# Mutating a nanobody against an archaeal fumarate hydratase

The target was fumarate hydratase from an unclassified Candidatus Bathyarchaeota.

Target sequence: MEFELKTPVKEVSKLKAGDVVYLTGLVATMRDRATRKLIELAKGGLKPPMDLAGIPVFHCGPVVRRIESTWVVEAMGPTTSARMEPLLEDFLKFSGVKLIIGKGGFSGASTRLFKTHEVVYCALPGGVSAILSKAVKRVCSVYWLELGLPEAVWILEVDRLGPMVVAIDCHGVNIYSEVRREALRKLRGCR

Starting nanobody, numbered sequentially along the chain: QVQLQESGGGLVQPGGSLRLSCAASGSIPDISSDGWYRQPPGKQREWVATITRKNLKFYADSVKGRFAISRDNAKNTVYLQMNDLKPEDTAVYYCNANVKNPQSWGQGTQVTVSS

Here is the predicted structure of the unmutated complex.
């Protein structure tokens, strides 16, 4: 099915693996350093400067340029989500995020976390970074610029960001695991 | 019945590029994921890449960042763009659509990366 969702996204149980999603509203970019910093603050009992509850998180280091007193996103392609897999459980526990966007997905072992926390993972088609930036209406805010431009948390207002595919749902389906299992099945008997 | 034909192989130097094609002919069920596989000399056939009908792309770890799978639905053709080729990419490359008979393989196309 195809869904048009407005942020904040508070529940995702109606989404199933294979569904197509478009997002309108606020999206946050996060990579390795920002994800780690959020977790470290939360474990220390400290409040991060941004509230991510229900805000989709895009695993992305956008290419940005400053024009006068504002920021413009020039390119916005996904980074590999597996880099954040060691941080995933703590991130879901502390952030309140319900929808993660990236590429490459997560291992079958992480599938249970999406079920437990009722979160979905949406994959972007490859080679779309310049097209995705056209969905950005404005940069609303930025946090943690000291981490470097691609590692900062960029809060973006987007209009129909997508298409993206639900690749891990909260019902125990992980398309990345299914593709590998099917490939192995096809290879049996090739000896 | 569906017939698959691989093409685009050849001899290249390390760091070079090739684009492989998998053309489908006949009546094609529009229900399967398409994939590339390879068999290096003296080794078992291994998975390389898959593209789903929703255009999700999946890669073996050994080729991530160097290979790109794509599809042209108007031509019923799946492509494998191979960049930054290495001697270990030397293999016969096969395409396989997920139709009823996954044991049906074509002749493949030879890729040789020689230093």
């Amino acid at each position: 099915m195809e869904f048009e969702l407005k942020t904040p996204v508070k529940e995702v149980s109606k989404l199933k693996a294979g569904d197509v999603v478009y997002l309108t509203g606020l999206v946050a970019t996060m990579r390795d350093r920002a994800t780690r910093k959020l977790i470290e603050l939360a474990k220390g009992g400290l409040k991060p400067p941004m509230d991510l509850a229900g805000i989709p998180v895009f695993h992305c280091g956008p290419v940005v340029r400053r024009i006068e007193s504002t920021w413009v996103v020039e390119a916005m392609g996904p980074t590999t989500s597996a880099r954040m897999e060691p941080l995933l459980e703590d991130f879901l526990k502390f952030s309140g995020v319900k929808l993660i966007i990236g590429k490459g997905g997560f291992s079958g072992a992480s599938t249970r976390l999406f079920k437990t926390h009722e979160v979905v993972y949406c994959a972007l088609p490859g080679g779309v970074s310049a097209i995705l930036s056209k969905a950005v209406k404005r940069v609303c805010s930025v946090y943690w610029l000291e981490l470097g431009l691609p590692e900062a948390v960029w809060i973006l207002e987007v209009d129909r960001l997508g298409p993206m595919v639900v690749a891990i749902d909260c019902h125990g389906v992980n398309i990345y695991s299914e593709v590998r299992r099917e490939a192995l099945r096809k290879l049996r008997g090739c000896r | 019945q569906v017939q698959l034909q691989e093409s685009g192989g050849g001899l290249v130097q390390p760091g070079g590029s090739l684009r492989l094609s998998c053309a489908a002919s006949g009546s094609i069920p529009d229900i399967s994921s398409d994939g590339w596989y390879r068999q290096p000399p003296g080794k078992q056939r291994e998975w390389v890449a898959t593209i789903t009908r929703k255009n999700l792309k999946f890669y073996a770890d050994s080729v991530k960042g160097r290979f790109a799978i794509s599809r042209d639905n108007a031509k019923n053709t799946v492509y494998l763009q191979m960049n930054d080729l290495k001697p270990e990419d030397t293999a016969v490359y096969y395409c396989n659509a997920n139709v009823k008979n996954p044991q049906s393989w074509g002749q493949g196309t030879q890729v040789t990366v020689s230093s």

All structures and outcomes here were computed by comparing predicted complexes, and none was measured.

## Round 1: L56F

The CDR2 mutation L56F was predicted to destabilize the complex greatly relative to the starting design. The nanobody's L56 had rested against target A123 and V165, whereas the variant could not be placed with confidence. The larger ring may have been hard to accommodate.

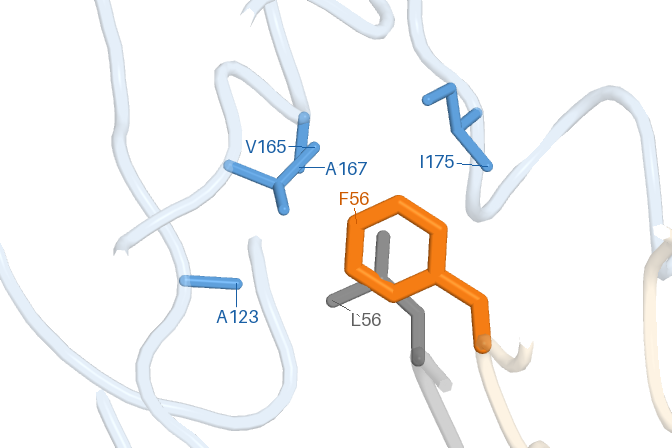
L56F near target A123, V165, A167 and I175, with the old side chain in gray, the new one in orange and target residues in blue. These views use one predicted model apiece and draw its polar contacts as dashes; the text counts only contacts that most of the models share.

## Round 2: N55G

N55G, also in CDR2, left predicted binding essentially unchanged. The asparagine had only grazed target P125, while glycine formed a backbone-to-backbone hydrogen bond with target G126. Losses elsewhere may have offset this gain: nanobody Q44 let go of target R191, and nanobody K54 lost its hydrogen bond to target G18. The mutation was not kept.

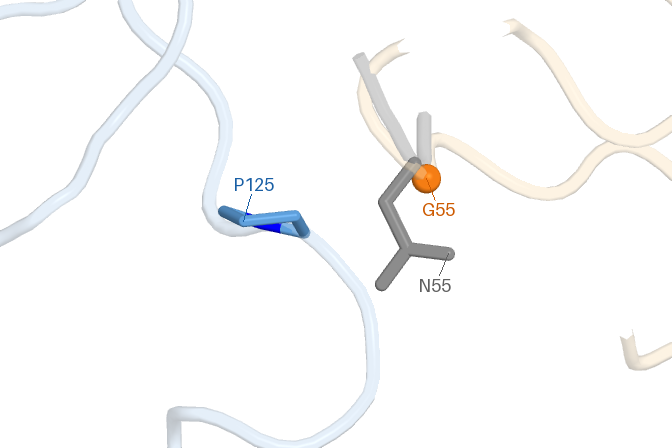
N55G beside target P125.

## Round 3: T50E

The calculation strongly disfavored T50E. This CDR2 threonine had sat against target V179, and with glutamate no reliable binding mode emerged. A longer, charged side chain was probably a poor partner for the nonpolar valine.

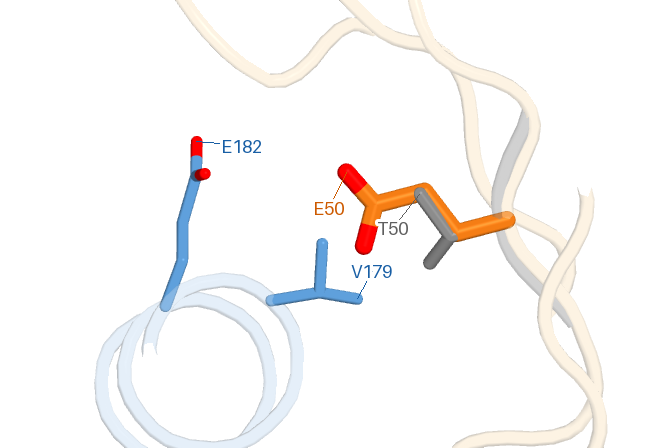
T50E laid onto the earlier design's pose, with target V179 and E182.

## Round 4: A97D

With A97D in CDR3, predicted binding was sharply reduced. Alanine had made only marginal contact with target K186, and the variant's placement was uncertain. Aspartate can in principle pair with lysine, so this contact did not explain the loss.

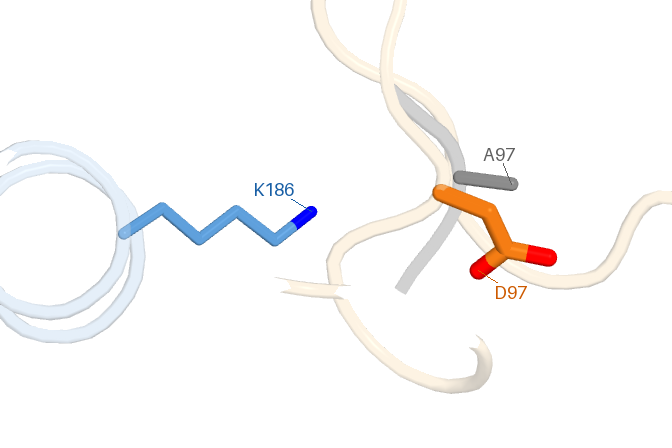
A97D overlaid on the earlier design's pose, beside target K186.

## Round 5: K54G

K54G in CDR2 was predicted to stabilize the complex, and the variant became the running best. Lysine had hydrogen-bonded to the backbone of target G18 and leaned on target V20 and V165. Glycine merely brushed V165, and nanobody Q44 also lost its packing against target R191.

Lost contacts alone did not account for a gain. Possibly, confining a long, charged side chain beside the valines had cost more than its hydrogen bond returned, or glycine let the loop settle more comfortably.

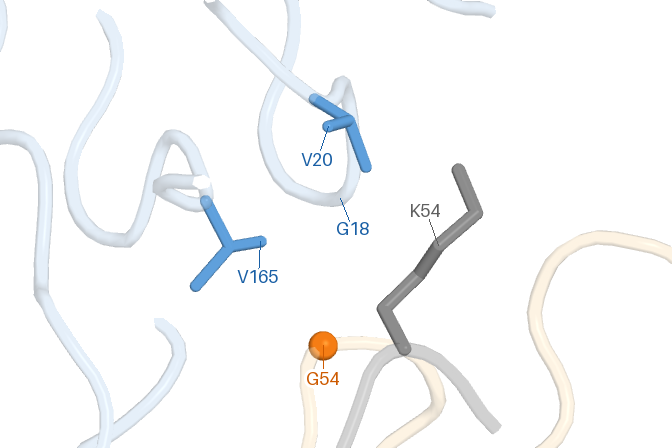
K54G with target G18, V20 and V165.

## Round 6: F58Y

Adding F58Y to the K54G design gave a variant predicted to bind far more weakly. In CDR2, F58 had nestled against I175, Y176 and V179 on a target helix, but tyrosine yielded no dependable pose. Its only addition was a hydroxyl, which suggested that this patch tolerated polar groups poorly.

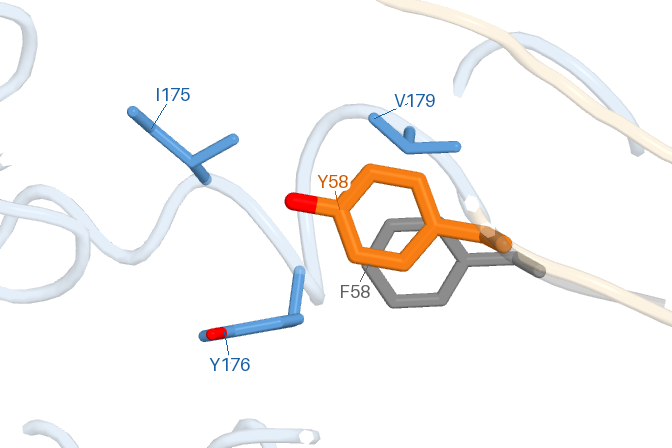
F58Y with target I175, Y176 and V179.

## Round 7: T52S

Predicted binding improved with T52S in CDR2, making T52S+K54G the running best. Threonine and serine both lay at the fringe of target I175 and V179. The contacts changed next door, where nanobody R53 gained packing against target G18 and a salt bridge with target E178. Removing threonine's methyl group may have freed the loop to position its neighbor better.

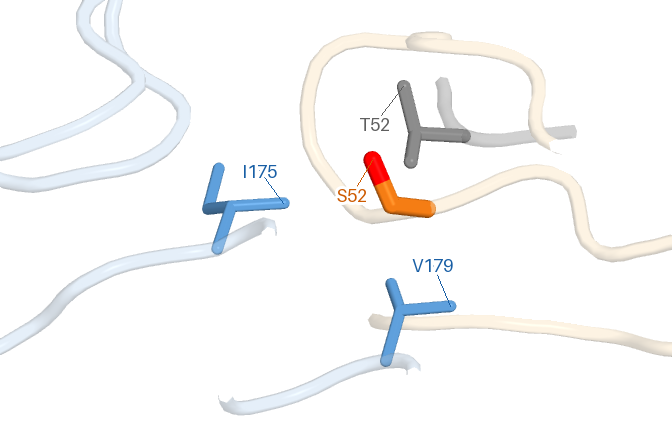
T52S near target I175 and V179.

## Round 8: L56F

L56F, now made on T52S+K54G, was disfavored by the calculation. In this background leucine lay against target A123, V165, A167 and I175, and phenylalanine met the same residues. The contacts therefore offered no explanation, although a flat, rigid ring may have fitted that surface less well.

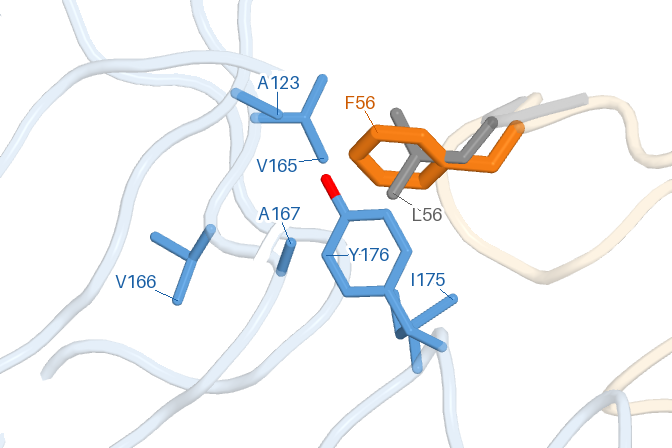
L56F among target A123, V165, V166, A167, I175 and Y176.

## Round 9: L56V

The L56V variant was predicted to bind more weakly than the running best. Valine kept the contact with target V165 but gave up A123, A167 and I175. Although still hydrophobic, it was apparently too short to span the patch.

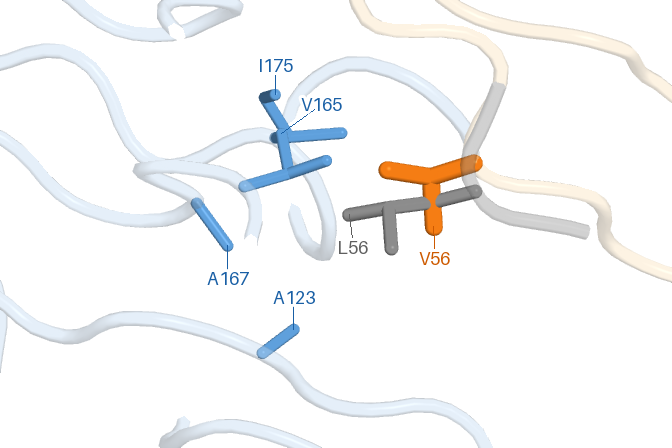
L56V with target A123, V165, A167 and I175.

## Round 10: F58N

F58N was predicted to destabilize the complex severely. The ring that had covered target I175, Y176 and V179 was gone, and the nanobody's position became uncertain. A small polar amide was probably a poor substitute on this largely hydrophobic surface.

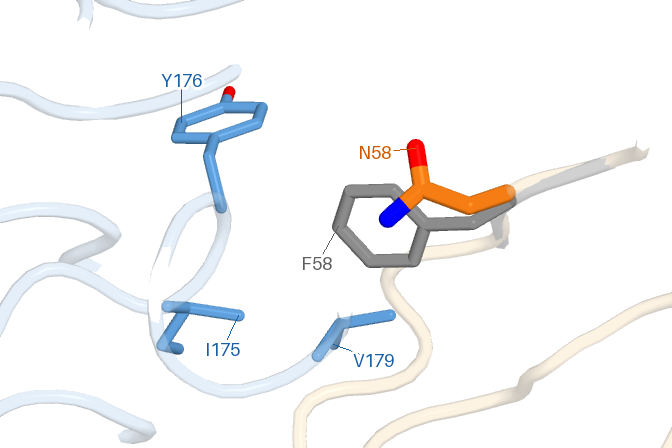
F58N laid onto the earlier design's pose, with target I175, Y176 and V179.

## Round 11: R53F

R53F in CDR2 greatly reduced predicted binding. Arginine had contacted target G18 and I175 while pairing with target E178, and the variant had no trustworthy pose. Phenylalanine offered nonpolar surface but no positive charge, so losing the salt bridge was a likely cause.

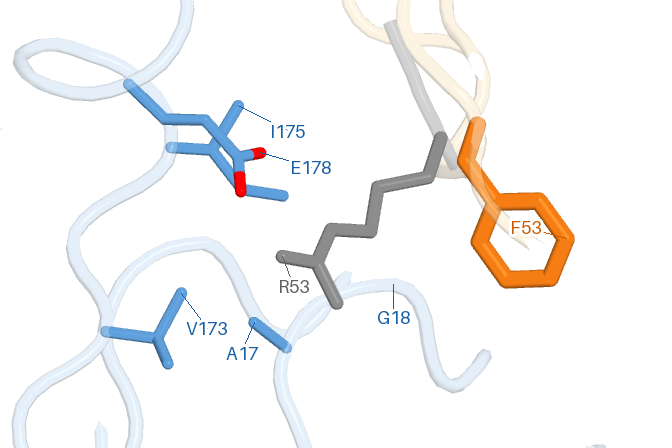
R53F overlaid on the earlier design's pose, with target A17, G18, V173, I175 and E178.

## Round 12: N96F

In CDR3, N96F was heavily disfavored by the calculation. Asparagine had both hydrogen-bonded to target K186 and rested against it, while the variant could not be reliably positioned. Phenylalanine could not supply that bond, and its bulk may have added a further penalty.

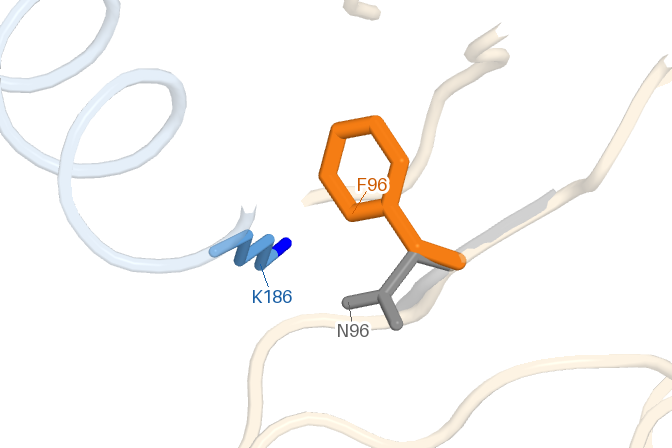
N96F laid onto the earlier design's pose, beside target K186.

## Round 13: R53Y

With R53Y, the nanobody was predicted to bind much more weakly. Arginine's contacts with target G18, I175 and E178 gave way to an uncertain pose. Tyrosine can donate a hydrogen bond to a carboxylate, but a neutral hydroxyl seemed unable to replace the charge pair.

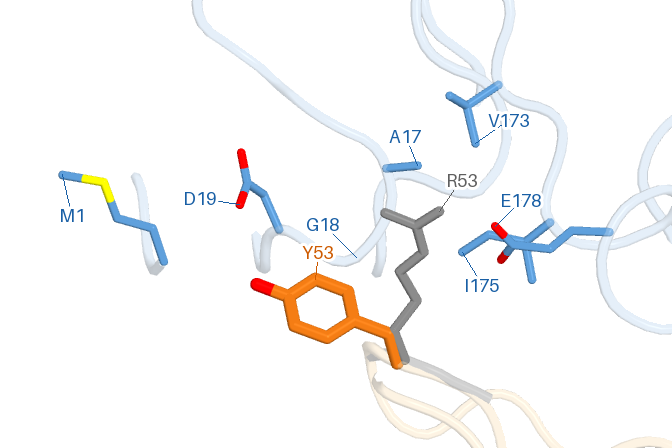
R53Y on the earlier design's pose, with target residues including G18, D19, I175 and E178.

## Round 14: R53I

Predicted binding was steeply reduced by R53I. No convincing complex emerged once isoleucine replaced the arginine that had reached target E178. With aliphatic and aromatic replacements faring alike, the missing charge looked a likelier cause than ring shape.

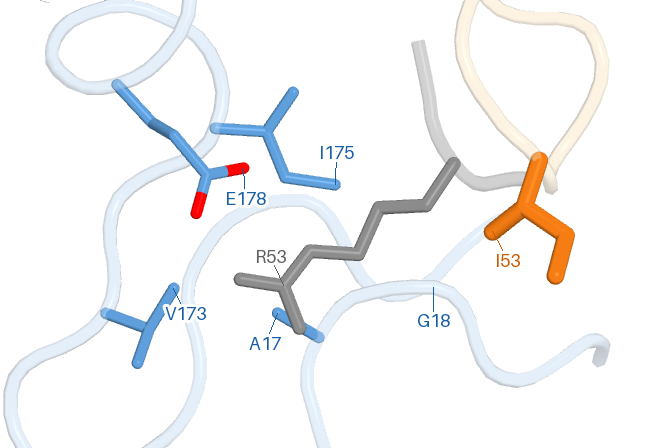
R53I on the earlier design's pose, with target A17, G18, V173, I175 and E178.

## Round 15: F58M

The calculation favored F58M, and T52S+K54G+F58M became the running best. Methionine retained packing against target Y176 and V179, though not I175. Nearby, nanobody L56 gained target Y176 and lost target A123, while nanobody R53 no longer pressed against target G18.

Unlike tyrosine and asparagine, methionine kept the position nonpolar. Its flexibility may have allowed CDR2 to sit better along the target helix.

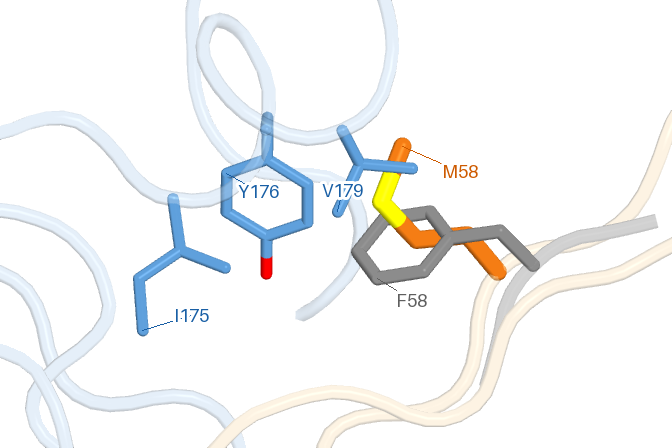
F58M with target I175, Y176 and V179.

## Round 16: G54R

G54R was predicted to destabilize the complex markedly. Glycine had only skimmed target G18, V20 and V165. Arginine hydrogen-bonded to the G18 backbone and lay against the valines, much as the original lysine had. Meanwhile, nanobody R53 lost contact with target A17, and nanobody N98 with target E182. A long, charged residue here appeared to make local contacts at the expense of the overall fit.

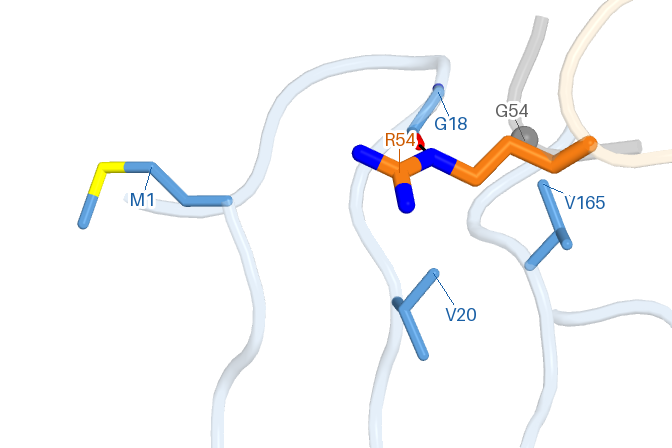
G54R with target M1, G18, V20 and V165.

## Round 17: L56K

The L56K variant was predicted to bind far more weakly than the running best. Leucine had by now settled against target I175 and Y176, and lysine left the binding mode unresolved. Bringing a charge onto this nonpolar patch was probably costly.

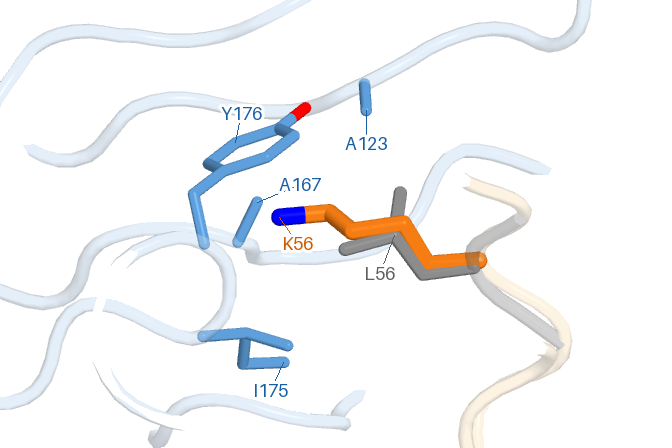
L56K laid onto the earlier design's pose, with target A123, A167, I175 and Y176.

## The final design: T52S+K54G+F58M

The overall best design carried T52S+K54G+F58M, all in CDR2. It was predicted to bind much more tightly than the starting nanobody, and its interface was modelled with confidence.

Final sequence: QVQLQESGGGLVQPGGSLRLSCAASGSIPDISSDGWYRQPPGKQREWVATISRGNLKMYADSVKGRFAISRDNAKNTVYLQMNDLKPEDTAVYYCNANVKNPQSWGQGTQVTVSS

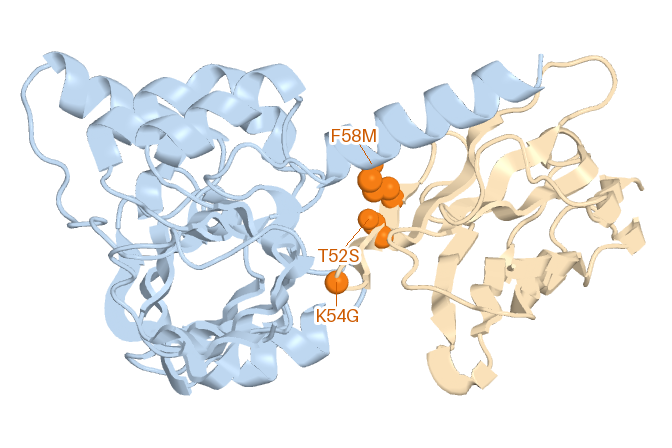
The whole final complex, with the target in pale blue, the nanobody in pale orange and the side chains that differ from the start as orange spheres.

## What the predictions favored against this target

The predictions favored a nanobody that covered the target's helical stretch from I175 to C190. In CDR2, L56 and M58 supplied hydrophobic packing across target I175, Y176 and V179, with nanobody T50 also meeting V179. Framework residues Y37, R45, W47 and W105 together covered target A183, K186, L187 and C190, although no mutation tested them.

Polar residues were favored where they had specific partners: arginine at nanobody position 53 for target E178, and asparagine at position 96 for target K186. Leucine was the best fit tried at nanobody position 56 and flexible, nonpolar methionine at 58, while small residues did best around the arginine, with serine at 52 and glycine at 54.

The calculations argued against acidic residues at nanobody positions 50 and 97, long basic residues at 54, and larger, shorter or charged replacements at 56. They also disfavored adding polar groups at 58 and trading the polar interactions at 53 or 96 for hydrophobic bulk.